# Reading the interface of a minibinder for a DUF4265 protein

The starting design is a 94-residue minibinder that lays a strand and a helix against its target, a DUF4265 domain-containing protein from Bacillales.

Target sequence: MDHRIWLNGMEVFFVPGTVGLHICFDKRGREIEVLDVTPVAQGKYRIEETPIFNPCIALGDIIRVEEKQGIAYYVETVQKSGYVRYAWLLSKEAAVSREIHEFKQRITEHKGRWEQIFGGLLVIHLSKHSGVDVEAEMALILKRFEI

Starting binder: RAKVRLVREEETVEDGGRIETNVFVFEDDDNGNRAVVRAIRTGDSLRIIMTVYDDDGDELLRLTTRAGVSRDHSRDLIRDSAQDMAEDSLDFVR

The binder's fifth strand pairs with the target backbone through G68, which hydrogen-bonds to target A87 and L89. Along that strand, binder T65 and R66 hydrogen-bond to target R85, and binder L63 rests on target F53. On the binder's helix, D84, M85 and D88 gather around target F118, while D80 forms a salt bridge with target K92.

All structures and outcomes here are computed, and none has been tested in the laboratory. Each round makes one or more swaps in the baseline, the best design so far.

## Round 1: A67L

Binder A67, on the fifth strand, sits against target A87 and W88. What does a larger leucine do here?

Prediction: The variant scores far below the baseline. It has no reliable placement on the target, perhaps because leucine crowds the paired strands.

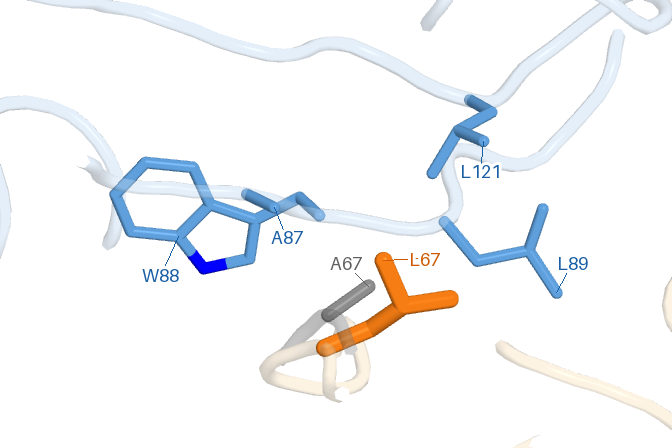
A67L, with the old side chain in gray, the new one in orange, and target A87, W88, L89 and L121 in blue. Dashes in these pictures mark polar contacts in a single prediction; a bond that most other predictions lack is treated as absent in the text.

## Round 2: I78V

On the binder's helix, I78 grazes target L89. Does trimming it to valine matter?

Prediction: Predicted binding is essentially unchanged, and the baseline stays. Valine still grazes L89, while the binder shifts to bring its E59 against target R30 and its L77 against target L90.

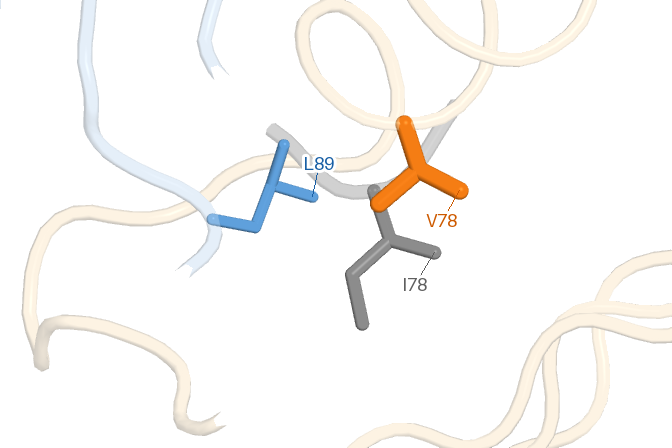
I78V beside target L89.

## Round 3: I78A

What if binder I78, with its light touch on target L89, is cut back to alanine?

Prediction: This also scores about level with the baseline and is not kept. The light touch persists, and a similar shift adds a salt bridge between binder E59 and target R30. Bulk at position 78 seems to matter little here.

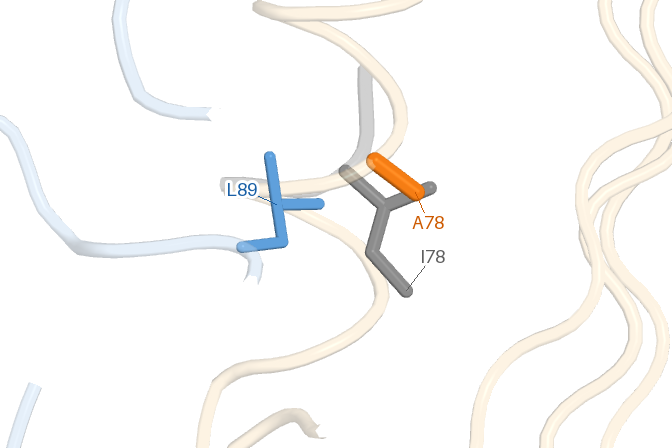
I78A with target L89.

## Round 4: L61D

Binder L61, on the fifth strand, just brushes target R30. How does a negative aspartate fare near that arginine?

Prediction: Predicted affinity decreases sharply, and no convincing complex forms. So slight a contact does not explain the loss, though aspartate's poor fit to strands may contribute.

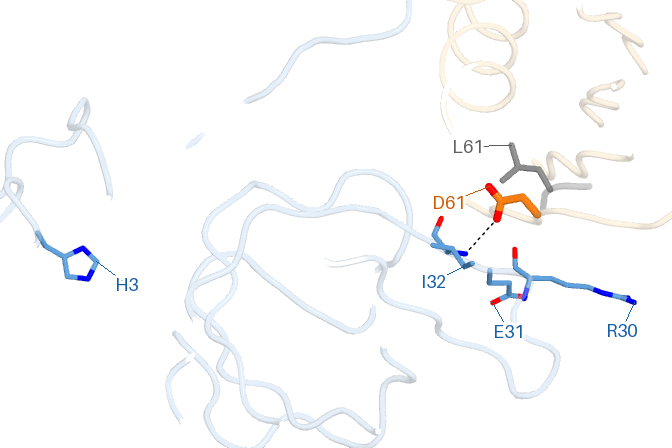
L61D with target H3, R30, E31 and I32.

## Round 5: L63V/D91L

Binder L63 leans on target F53, while D91, on the binder's helix, has no consistent partner. What comes of shortening the first and making the second nonpolar?

Prediction: The pair is predicted to bind worse, and its placement is uncertain. Valine may reach the aromatic ring less well, but the two effects cannot be separated.

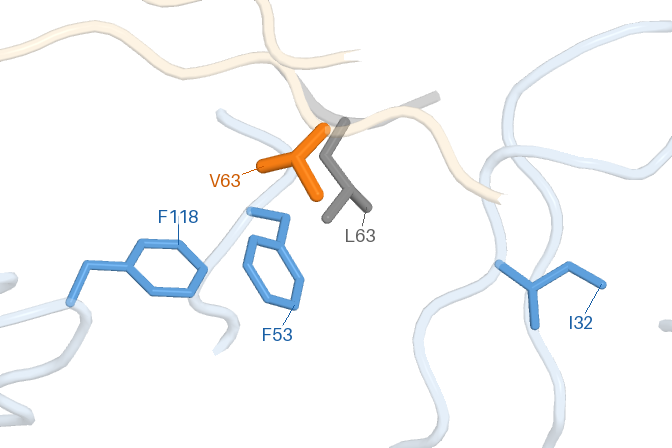
L63V with target I32, F53 and F118.

## Round 6: M85L

M85, on the binder's helix, lies against target F118. Can leucine, also nonpolar, do the same job?

Prediction: This is a much poorer predicted binder, with no dependable docking. Flexible, unbranched methionine may fit against the ring in a way that leucine cannot.

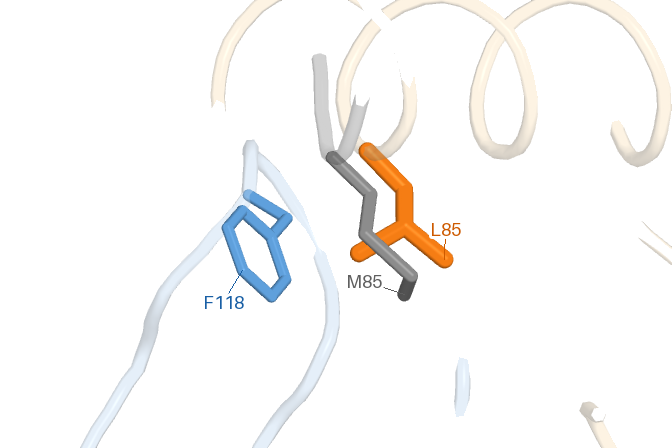
M85L beside target F118.

## Round 7: L77V

Binder L77, also on the helix, touches target S91. What happens with a smaller valine?

Prediction: Predicted affinity holds about steady, and the baseline stays. Valine still meets S91, so this contact apparently does not need leucine's length.

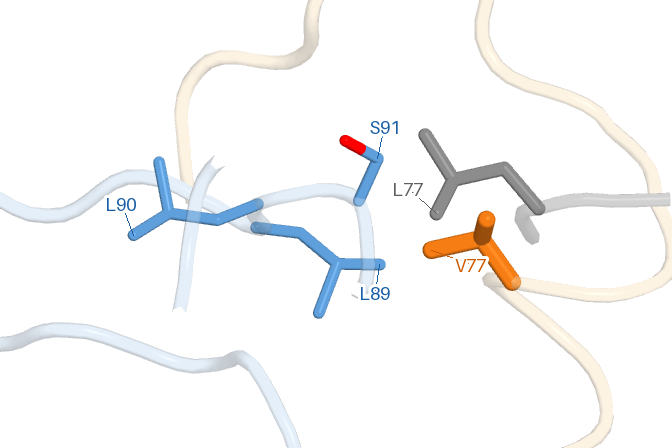
L77V with target L89, L90 and S91.

## Round 8: M85I/F92H

Binder M85 contacts target F118, and F92, farther along the binder's helix, skims target H3, R4 and W6. How do isoleucine and histidine serve in their places?

Prediction: Predicted binding is greatly reduced, and the complex is poorly defined. Branching at position 85 may again be unwelcome, though the more polar histidine could share the blame.

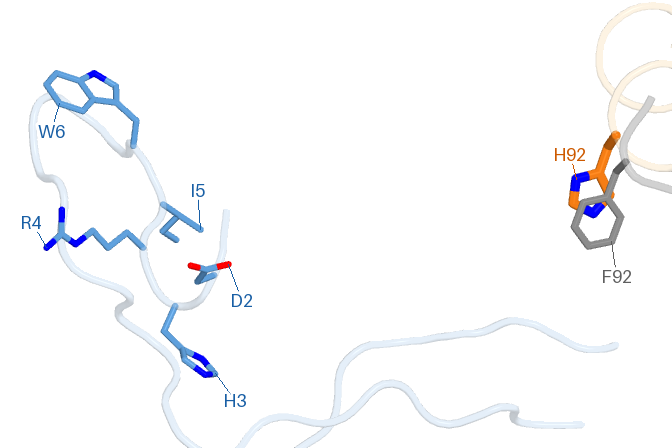
F92H with target D2, H3, R4, I5 and W6.

## Round 9: H73V

Binder H73 lies in the loop between the fifth strand and the helix, making no lasting target contact. Does valine change anything?

Prediction: The variant is predicted to bind far better and becomes the baseline. V73 nestles against target L89, L90 and S91. The binder also shifts, so that its D72 hydrogen-bonds to target S91 and touches target F145, and its M85 reaches target F53. A compact nonpolar side chain plausibly anchors the loop on this largely hydrophobic patch.

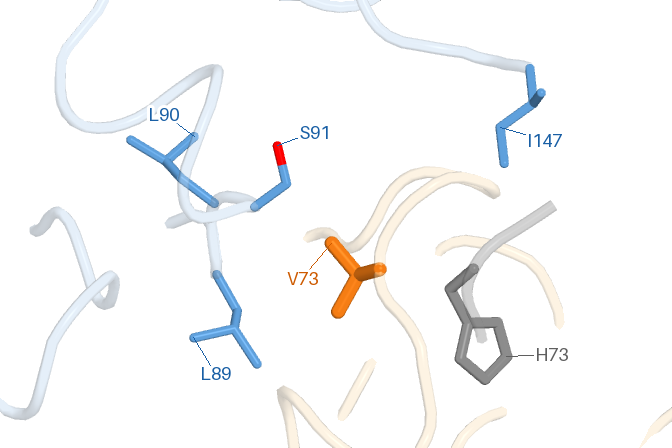
H73V with target L89, L90, S91 and I147.

## Round 10: D84W/M85L

With V73 in place, binder D84 touches target F118, and binder M85 touches both target F53 and F118. How do tryptophan and leucine suit these aromatic neighbors?

Prediction: The pair scores far below the baseline and finds no clear position on the target. M85L alone does similar harm in round 6 and could account for this, leaving tryptophan's effect unknown.

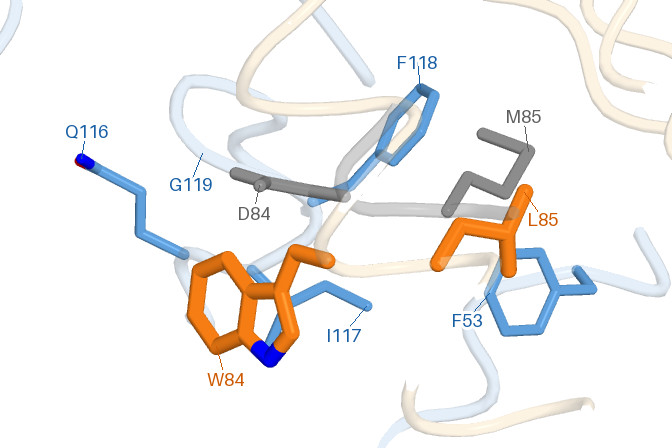
D84W/M85L with target F53, Q116, I117, F118 and G119.

## Round 11: G68K

Binder G68 makes backbone hydrogen bonds with target A87 and L89. What follows from giving it a long lysine side chain?

Prediction: Predicted binding is about the same, so glycine stays. Lysine keeps both bonds and adds a contact with target W88, suggesting that the backbone does the main work here.

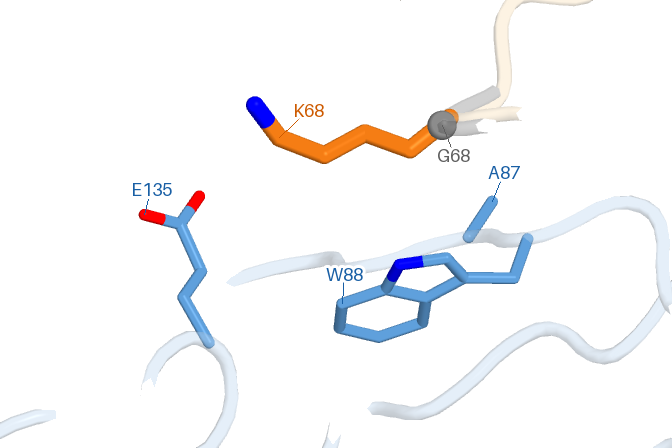
G68K with target A87, W88 and E135.

## Round 12: A67S/F92A

Binder A67 sits against target A87 and W88, and binder F92 now rests on target H22 and V34. What if the first gains a hydroxyl and the second gives up its ring?

Prediction: Predicted affinity decreases steeply. S67 keeps the same neighbors, but A92 has no stable hold on the target. Lost aromatic packing, a polar group in a snug site, or both may be responsible.

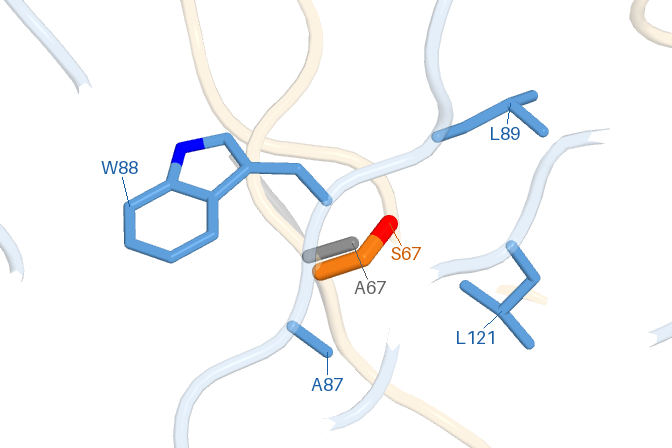
A67S with target A87, W88, L89 and L121.

## Round 13: V69S

V69, in the binder's loop, lightly touches target W88 and L89. How does a small polar serine compare?

Prediction: It is predicted to bind far worse, with no trustworthy bound arrangement. Valine's faint contacts hardly explain this; it may help shape the loop.

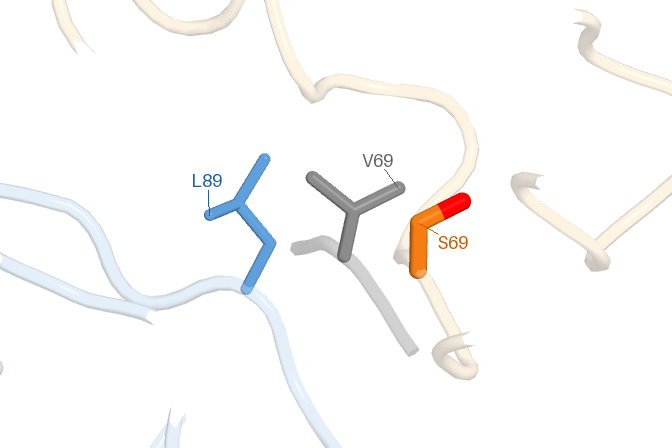
V69S beside target L89.

## Round 14: R66D

Binder R66, on the fifth strand, hydrogen-bonds through its backbone to target R85. What does reversing its charge do?

Prediction: Predicted binding is improved, and R66D joins H73V in the baseline. The backbone bond remains and no new contact explains the gain. Replacing a positive charge with a negative one may favor the approach to R85 at longer range.

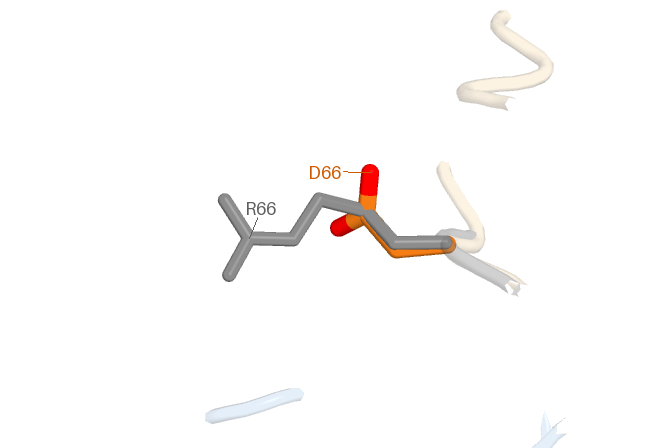
A close-up of R66D, with no target residue near enough to be drawn.

## Round 15: R62P

On the same strand, binder R62 now shares a backbone hydrogen bond with target R30. How does proline behave here?

Prediction: The variant is a far poorer predicted binder. Proline touches target R30 and E31, but the hydrogen bond is gone. Its constrained ring and missing amide hydrogen probably disturb the backbone pairing.

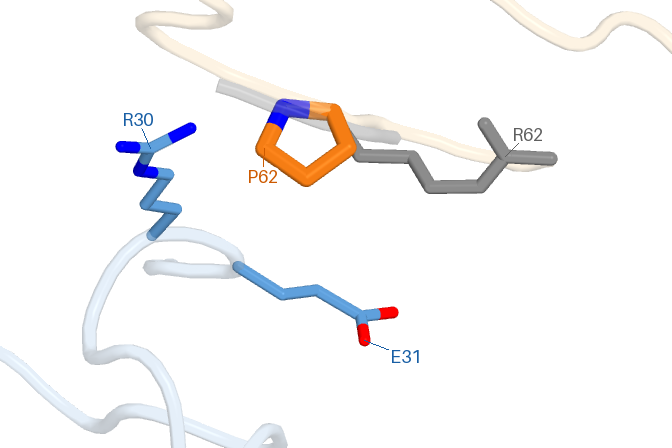
R62P with target R30 and E31.

## Round 16: M50I/L77D

Binder M50, on the fourth strand, has no regular target contact, while binder L77 now lies against target L89, S91 and K92. What do isoleucine and aspartate bring?

Prediction: Predicted affinity increases, and both swaps enter the baseline. I50 meets target F53. D77 still touches target S91 and forms both a salt bridge with target K92 and a hydrogen bond to its backbone.

Elsewhere, binder I78 settles on target L89, binder D84 bonds to the backbone of target G119, and binder F92 reaches target I32, while binder M85 leaves target F53. Both the nonpolar packing and the charge pairing look helpful, but neither swap is tested alone.

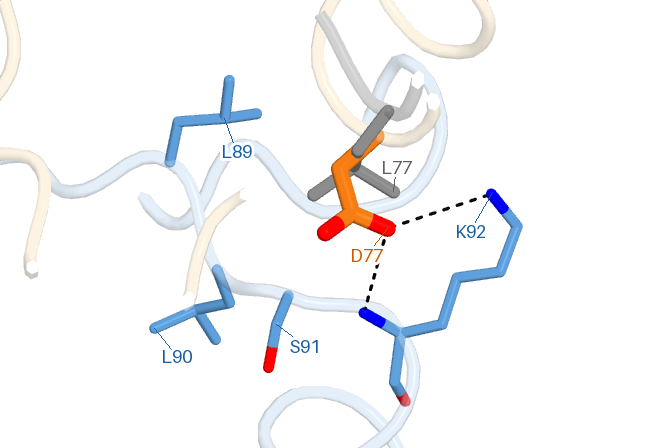
L77D with target L89, L90, S91 and K92.

## Round 17: E59R/A67I

Binder E59, in a loop, is in slight contact with target R30, and binder A67 still lies against target A87 and W88. What results from a charge reversal at one and more bulk at the other?

Prediction: The pair scores far below the baseline and is dropped. R59 puts a positive charge near target R30. I67 contacts target A87, L89 and L121, and binder T65 loses its hydrogen bond to target R85. Repulsion and crowding are both plausible causes.

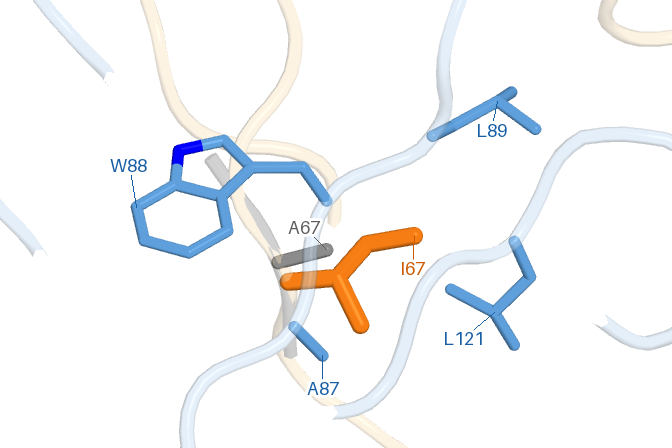
A67I with target A87, W88, L89 and L121.

## What this target wants from a binder

The best design of the series carries M50I/R66D/H73V/L77D. It is predicted to bind far better than the start, and its interface is modelled with confidence.

Final binder: RAKVRLVREEETVEDGGRIETNVFVFEDDDNGNRAVVRAIRTGDSLRIIITVYDDDGDELLRLTTDAGVSRDVSRDDIRDSAQDMAEDSLDFVR

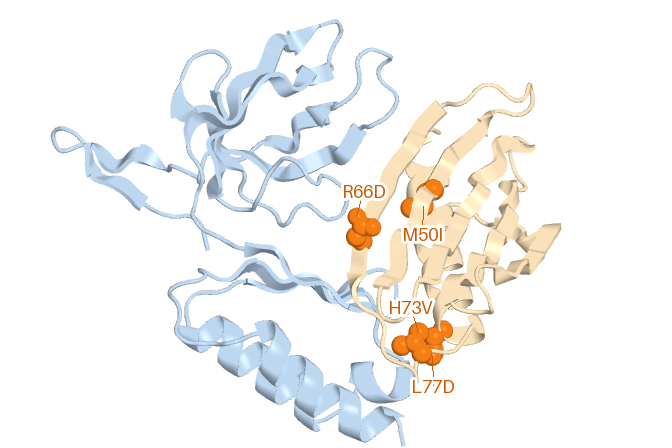
The final complex, with the target in pale blue, the binder in pale orange, and side chains that differ from the start as orange spheres.

The predictions favor a binder strand that hydrogen-bonds through its backbone: position 62 to target R30, 66 to target R85, and 68 to target A87 and L89. Binder T65 adds bonds to target I52 and R85. Position 66 does better with aspartate than arginine, 67 does best as a small alanine, and 68 accepts glycine or lysine.

Around that strand, they favor nonpolar side chains on the target's hydrophobic patches: binder V73 on target L89 and L90, binder I50 and L63 on target F53, binder M85 on target F118, and binder F92 on target H22, I32 and V34. Valine at 73 gives the largest predicted gain. Acidic residues at binder positions 77 and 80 complement target K92, although the evidence for D77 is shared with I50.

The predictions argue against leucine at binder positions 67 or 85, proline at 62, aspartate at 61 and serine at 69. Other changes at 67 and 85, shortening L63, replacing F92 and placing arginine at 59 also look unfavorable, but appear only in paired swaps. A light contact is a poor guide to what can change: binder I78 tolerates trimming, whereas the polar swaps at L61 and V69 greatly reduce predicted binding.